# Shaping a minibinder against RsfS

The target was the ribosomal silencing factor RsfS.

Target sequence: MTGAVQAALSKKARDVVVLDLRKTGGFTDYFVIATGGNPRQIQAVADAVKETLKKDFGERPAVAEGVETSEWILLDYFNFVMHVFSPECRAFYALERLWGGAERHDFAEPA

Starting binder: SMRDILDEIERVTRESRTIPEAVRTRIYGYVKMLRHLYEKALERGGDPSVKRMVLANLRSFQRYIARSLADNPEQRRALGRLVREAIREIESN

This is the structural model for those sequences.
């Protein structure tokens, strides 16, 4: 999932967060959550994650959904799930609140 | 109803003696996520985009059950049927 964070930051994703679900009973080990400011950026972030994980680790997502609207893209890699949201969808679904007991790590954009 | 199906999934999982603890924990995580997404779908009046994301998570769950309970065919079959019922419930509403 470190490669997913770097890929998202490389595409200027905002508010990149990792939630460690291992101690809170989640269905995966980690959520990686990122925000794109528009549909094109949301798609670009998701594409960068897919390419980085394929290129560097030989991994493809088991499930990939949400591409049609580019408001919420989900990439399921079994040991983590990547979520790329619009700002509005991120606030609406509030996955960070749902999993609020999880250890949280915030990642800043490169200066 | 979706809530009833999710409650039954939890009950089958809780009452099983053969499901490994790690798998049991992940099943509960899926149910927690699905309850949340279903309630969000109700807030949006069945918005197709929210409905699609509920289905995406149900299909992820379906794949997880098939893989993680390959050695527990009775539980795999029971939980698989319940997830298929949940998918049908969402698709019909």
């Amino acid at each position: 999932m470190t490669g997913a964070v770097q890929a998202a930051l490389s595409k200027k994703a905002r508010d990149v967060v990792v939630l460690d679900l291992r101690k809170t009973g989640g269905f995966t080990d980690y959520f990686v959550i990122a925000t794109g400011g528009n549909p094109r950026q949301i798609q670009a972030v998701a594409d960068a994650v897919k390419e980085t994980l394929k290129k560097d680790f030989g991994e493809r997502p088991a499930v990939a959904e949400g591409v049609e609207t580019s408001e919420w893209i989900l990439l399921d890699y079994f040991n983590f799930v990547m979520h790329v949201f619009s700002p509005e969808c991120r606030a609406f679904y509030a996955l960070e609140r749902l999993w609020g007991g999880a250890e949280r790590h915030d990642f800043a954009e490169p200066a | 109803s979706m809530r009833d199906i999710l409650d039954e999934i939890e009950r089958v999982t809780r009452e099983s003696r053969t499901i490994p603890e790690a798998v049991r924990t992940r099943i509960y995580g899926y149910v927690k996520m699905l309850r949340h997404l279903y309630e969000k779908a109700l807030e949006r009046g069945g918005d197709p985009s929210v409905k699609r994301m509920v289905l995406a998570n149900l299909r992820s769950f379906q794949r997880y059950i098939a893989r993680s309970l390959a050695d527990n065919p009775e539980q795999r079959r029971a939980l698989g049927r319940l997830v298929r019922e949940a998918i049908r419930e969402i698709e019909s509403n």

Every structure and outcome described here was predicted by computer, and none was measured.

## Helix 2 and the arginines of helix 3

The first candidate combined G29→L in the binder's helix 2 with R52→Y in helix 3, and it ranked worse than the starting design. Binder G29 had sat lightly against target G25, G26, F27 and W99, while R52 had formed a salt bridge with target E68. The mutant could not be placed reliably, so crowding by leucine and loss of the charge pair were only possible explanations.

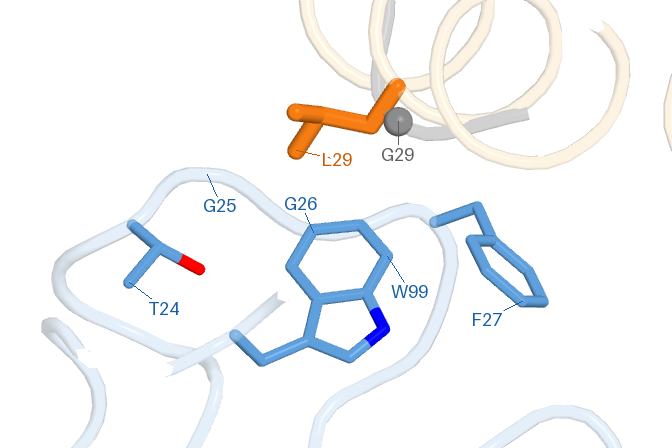
Binder G29→L near target G25, G26, F27 and W99, with the old side chain in gray, the new one in orange and target residues in blue. Here and below, any dashes link polar atoms that lie close in one sampled model; a bond that most other predictions lack is treated as absent in the text.

With R26→M and R63→K, predicted affinity fell. Methionine kept binder position 26 against target F27 and reached T28, but had no charge to continue the salt bridge with target D29. In helix 3, lysine traded packing against target A62 for a hydrogen bond to its backbone. The missing salt bridge was a plausible cause, though the pair did not isolate it.

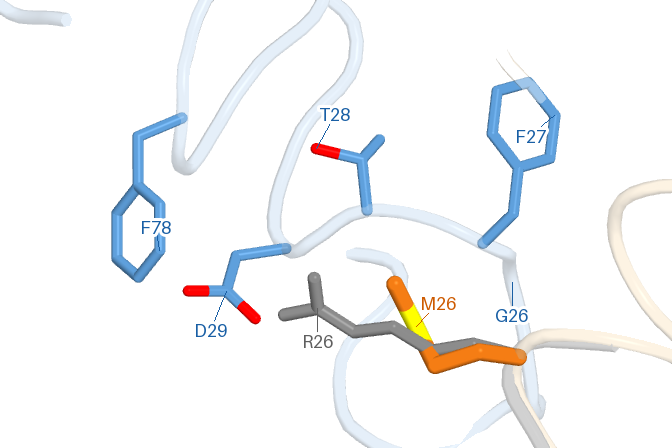
Binder R26→M beside target F27, T28 and D29.

K40→Y, alone in helix 2, came out behind in the prediction. The lysine had lain against target F92 and Y93 and hydrogen-bonded to the F92 backbone. A rigid ring may have fitted less well than that slender chain, but the mutant's position was too uncertain to tell.

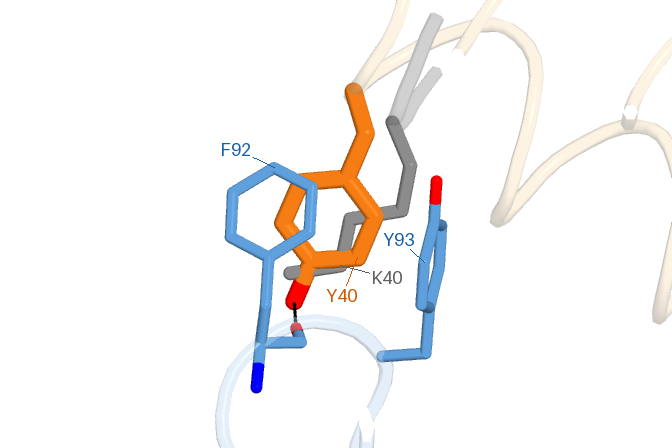
Binder K40→Y beside target F92 and Y93.

After H36→I, the modelled interface deteriorated sharply. The binder's histidine had rested on target L98 and hydrogen-bonded to the backbone of target Y93. No dependable arrangement emerged for the mutant. Isoleucine has neither a flat ring nor a side-chain hydrogen-bonding group, so this spot probably needed more than a greasy surface.

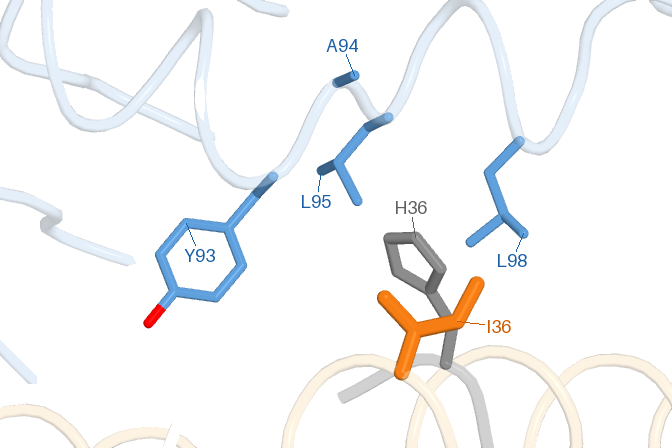
Binder H36→I among target Y93, A94, L95 and L98.

Pairing R26→H with M33→R gave a candidate that ranked worse. Binder R26 had supplied the salt bridge to target D29, and M33 had nestled among target F27, W72 and L95. Burying a charge among those hydrophobic residues could be costly, but the new complex was too uncertain to inspect, and either mutation might have been responsible.

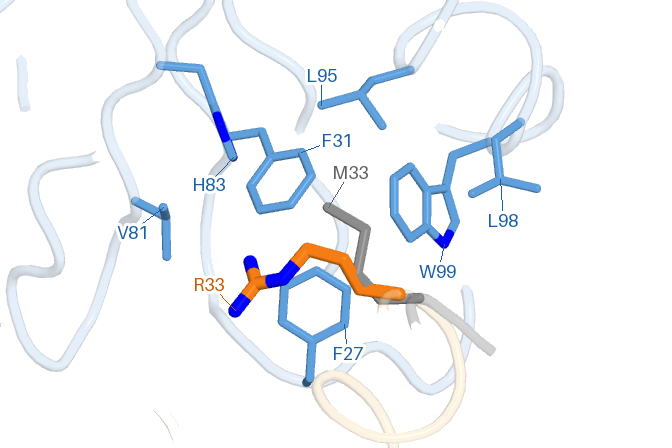
Binder M33→R among target F27, F31, L95 and W99.

R52→D and R67→I, both in helix 3, left the ranking about level. Aspartate gave up the salt bridge to target E68 and only grazed T69, while isoleucine leaned on target F78 as the arginine had. Neither arginine seemed essential, and the starting design remained the current lead.

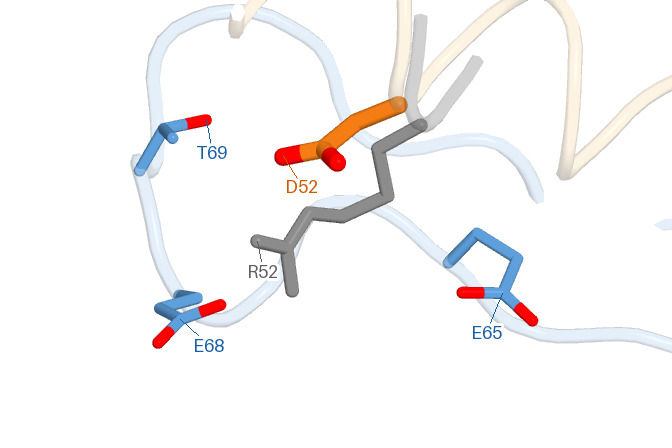
Binder R52→D near target E65, E68 and T69.

## Around the target's aromatic residues

Predicted affinity hardly moved with Y30→G and V50→M. Removing the binder's tyrosine left position 30 with little hold on target F27, while methionine extended position 50's reach from target Y93 to F92 as well. Elsewhere, binder M33 gained target F31 and binder S60 gained F27, but the contact with target G25 and the salt bridge to E68 disappeared. Gains and losses may have cancelled, and neither mutation was kept.

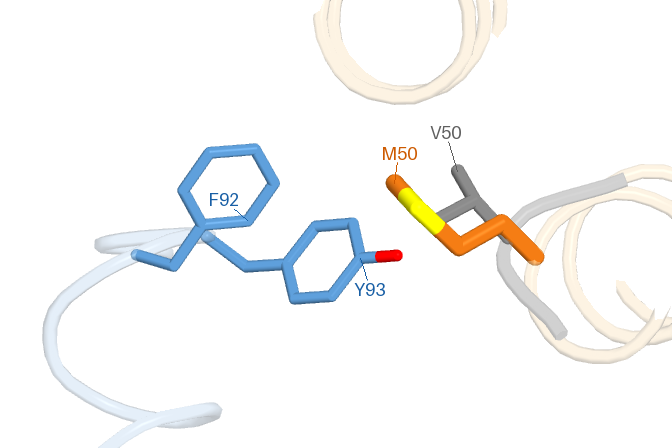
Binder V50→M beside target F92 and Y93.

The single mutation N57→Y in helix 3 ranked better and became the current lead. Asparagine had only skimmed target F27 and L74. Tyrosine pressed against both and against target H83, to which it also hydrogen-bonded. Its ring probably filled an underused hydrophobic space while offering a polar tip to the histidine.

The surroundings adjusted too. Binder S49 gained a hydrogen bond to target W72, and binder V50 and M53 reached target F92 and H83, respectively. Binder L37 lost touch with W72, and R52 lost its salt bridge to target E68.

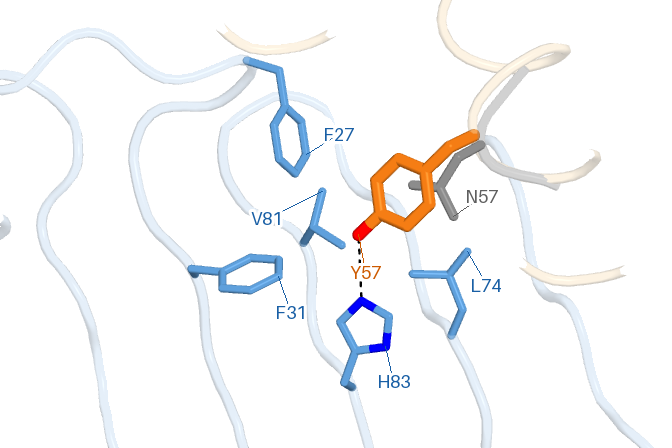
Binder N57→Y among target F27, L74 and H83.

On that background, R26→V with Y57→L came out behind in the prediction. Both new side chains retained only target F27. Valine lost the D29 salt bridge, the T28 contact and a hydrogen bond to the F27 backbone, while leucine let go of target L74 and H83. Some contacts formed elsewhere, but the shorter, nonpolar pair apparently gave up more than these could replace.

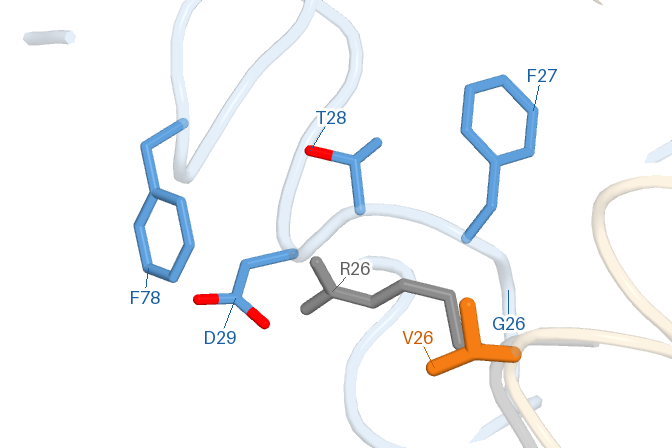
Binder R26→V beside target F27, T28 and D29.

K40→Y was then tried in the presence of binder Y57, and predicted affinity fell steeply. Tyrosine preserved the packing against target F92 and Y93 and the hydrogen bond to the F92 backbone, even adding a bond to the Y93 backbone. These contacts did not explain the drop, but tyrosine had now been disfavored here in both backgrounds.

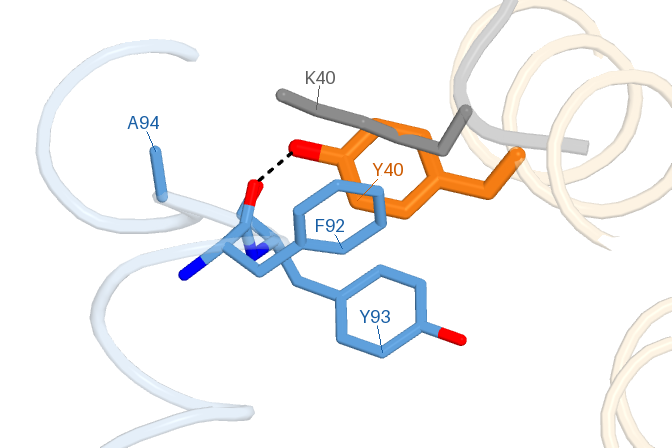
Binder K40→Y near target F92, Y93 and A94.

R26→M on its own ranked worse than the current lead. Methionine still touched target F27, but lost the bond to its backbone, the contact with T28 and the salt bridge to D29. This isolated the value of the binder's arginine: its long stem and charged, hydrogen-bonding head appeared to suit a target loop that is both aromatic and acidic.

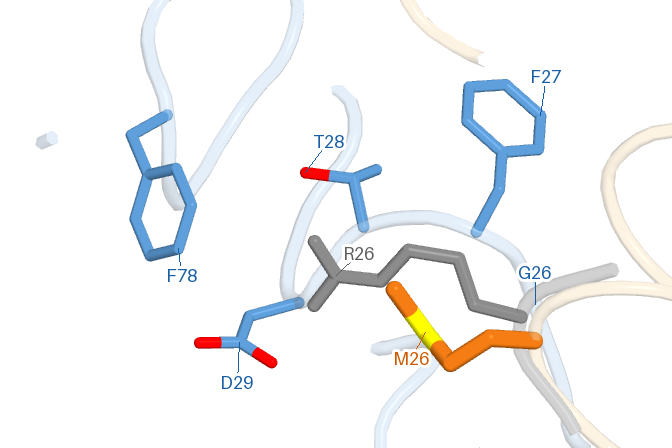
Binder R26→M along target G26, F27, T28 and D29.

## The target's tryptophans and their neighbors

The combination of K32→D and R52→K made no clear difference to the ranking and was not carried forward. Binder K32 had lain across target L98 and W99, which the short aspartate scarcely reached. At position 52, lysine took over arginine's contact with target W72. Tolerance of even a charge reversal suggested that position 32 contributed fairly little.

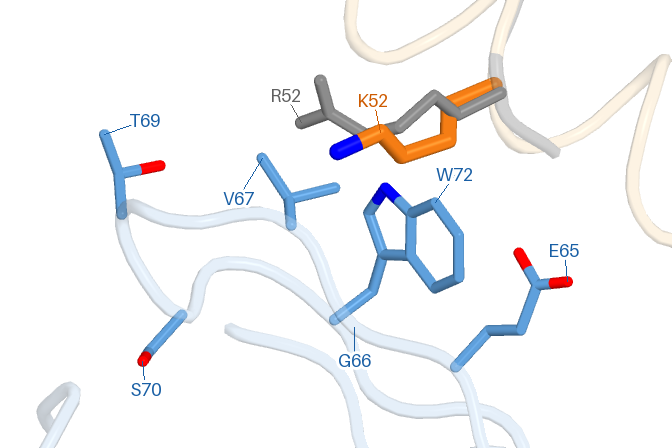
Binder R52→K near target E65, T69 and W72.

The neighboring helix 2 mutations H36→M and L37→K came out far behind in the prediction. Binder H36 had bonded to the backbone of target Y93, and L37 had rested against that same residue. The mutant had no trustworthy placement. Methionine could not reproduce histidine's hydrogen bond, and lysine brought charge to a nonpolar contact, so either might have done the damage.

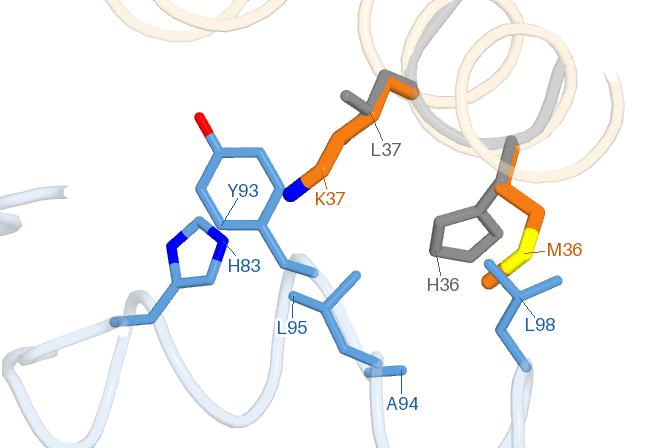
Binder H36→M and L37→K, overlaid on the earlier design's pose, near target Y93, L95 and L98.

When G29→A accompanied R52→V, the modelled interface deteriorated. Alanine made fuller contact with target G26, F27 and W99 than glycine had, and position 52 switched from target W72 to E65. Other contacts rearranged: binder L37 moved from target Y93 to W72, and binder S49 lost its hydrogen bond to W72. Even a methyl group at position 29 may have nudged the helix, which would fit the earlier leucine result, although both candidates also changed R52.

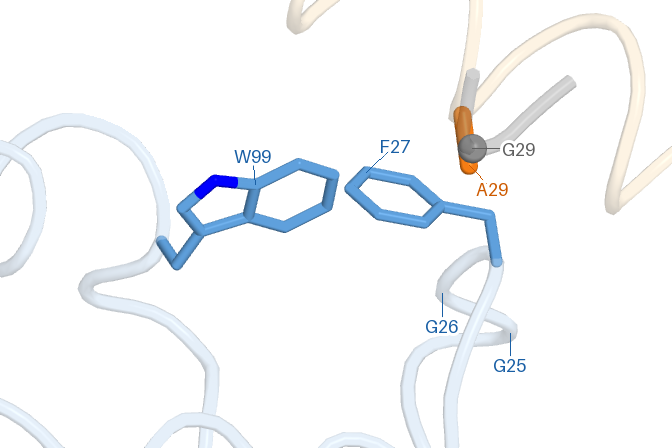
Binder G29→A among target G25, G26, F27 and W99.

## Within and along the binder's helices

With A41→L in helix 2 and L58→A in helix 3, predicted affinity rose, and both mutations entered the current lead. Neither position made consistent contact with the target before or after. The visible gain was at binder R52, which settled against target E68 and restored its salt bridge. Redistributing bulk within the binder may have adjusted how its helices sat, but the contacts did not establish this or separate the mutations.

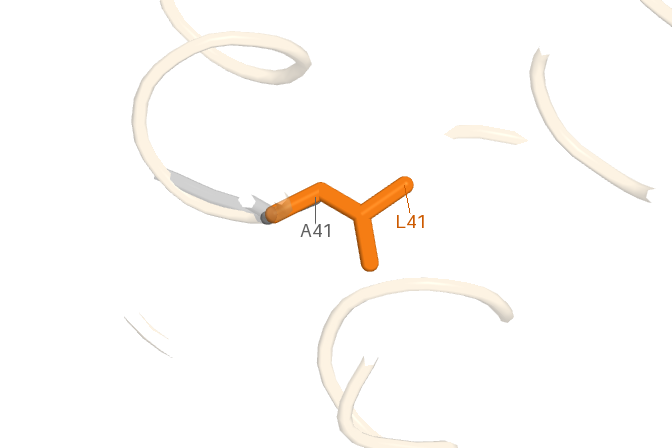
Binder A41→L, with no target residue near enough to be drawn.

S49→G and S60→R, both in helix 3, ranked about even with this new lead. Glycine surrendered serine's hydrogen bonds to target E71 and W72. Arginine replaced a hydrogen bond to target D76 with a salt bridge, touched V81 and bonded to the F27 backbone. A gain at one site may have offset a loss at the other, and the pair was set aside.

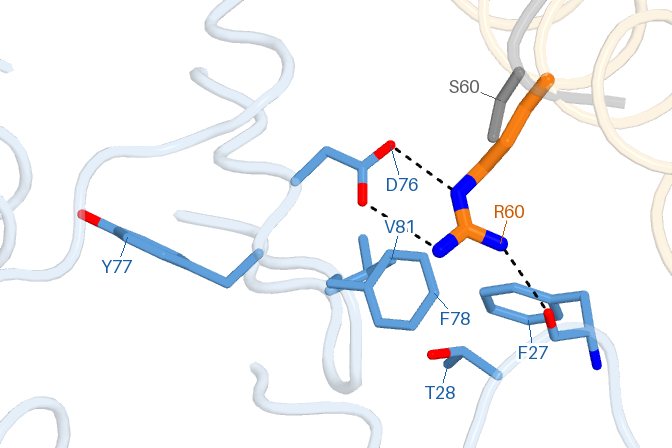
Binder S60→R among target F27, D76, F78 and V81.

A candidate carrying K32→L and H36→S ranked worse. Leucine stayed against target L98 and W99, and serine still touched L98, but the old side chains' hydrogen bonds to the L98 and Y93 backbones were gone. Since binder position 32 had tolerated aspartate, losing the histidine seemed the likelier cause.

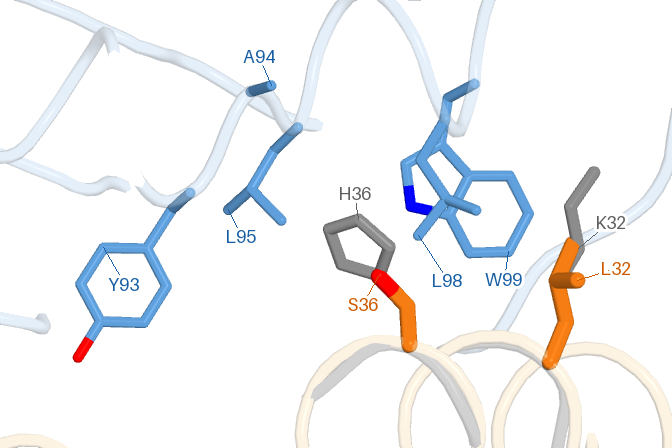
Binder K32→L and H36→S near target Y93, L98 and W99.

L37→I together with K40→A caused a large fall in predicted affinity. Isoleucine made only glancing contact with target Y93, and alanine kept touching target F92 but lost both the backbone hydrogen bond and Y93. Binder V50 also slipped off Y93, and binder R52 parted from target E68. A general loosening around Y93 probably mattered, though neither mutation could be blamed alone.

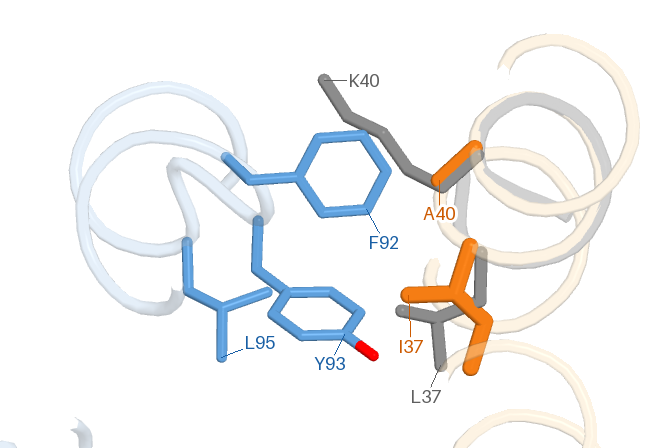
Binder L37→I and K40→A beside target F92, Y93 and L95.

Y30→H combined with S60→R came out ahead in the prediction, and both were kept. Histidine maintained the ring contact with target F27. Arginine lay against target F27 and D76, formed a salt bridge with D76 and hydrogen-bonded to the backbones of F27 and F78. Unlike the earlier S60→R candidate, this one retained binder S49, which may have let the arginine's benefit show. A contribution from histidine could not be excluded.

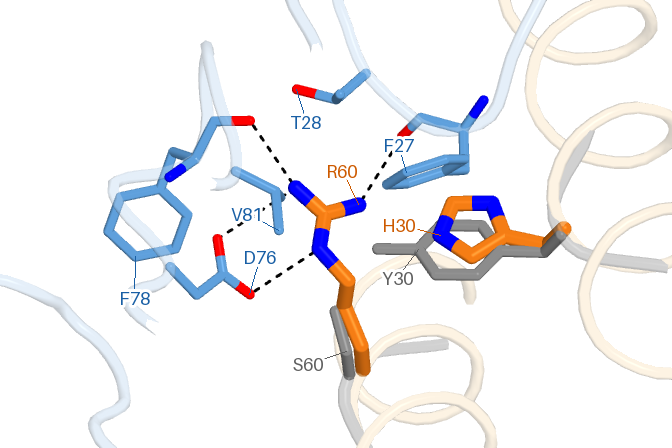
Binder Y30→H and S60→R near target F27, D76 and F78.

## The whole interface

That candidate was the best overall. Carrying Y30→H, A41→L, N57→Y, L58→A and S60→R, it ranked far better than the starting design, and its interface was predicted with confidence.

Final binder: SMRDILDEIERVTRESRTIPEAVRTRIYGHVKMLRHLYEKLLERGGDPSVKRMVLAYARRFQRYIARSLADNPEQRRALGRLVREAIREIESN

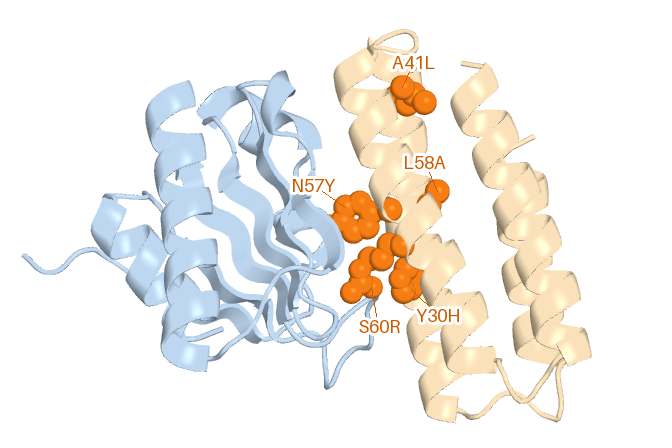
The final complex, with the target in pale blue, the binder in pale orange and side chains that differ from the start as orange spheres.

Along binder helix 2, the predictions favored side chains that combined packing with a polar bond to the target. R26 paired with target D29 while lying against F27, and binder H36 and K40 bonded to the backbones of target Y93 and F92. Every candidate that replaced one of these residues ranked worse, with the largest losses involving H36 or K40. Between them, hydrophobic M33 and L37 covered target F27, F31, Y93, L95 and W99, and binder G29 seemed best left small, although the evidence for these positions came only from paired mutations.

On helix 3, the clearest preference was for tyrosine at position 57, spanning target F27 and L74 and bonding to H83. Arginine at 60, facing target D76, was favored in the company of binder H30 and S49. The L41 and A58 pair helped without steady target contact, whereas binder positions 32, 52 and 67 accepted quite different side chains in some combinations.

The predictions argued against trading the polar anchors of helix 2 for purely hydrophobic residues, against tyrosine at binder position 40 and, more tentatively, against charge at 33 or 37. They favored a binder that covered the target's aromatic surface while keeping well-placed hydrogen bonds and salt bridges around it.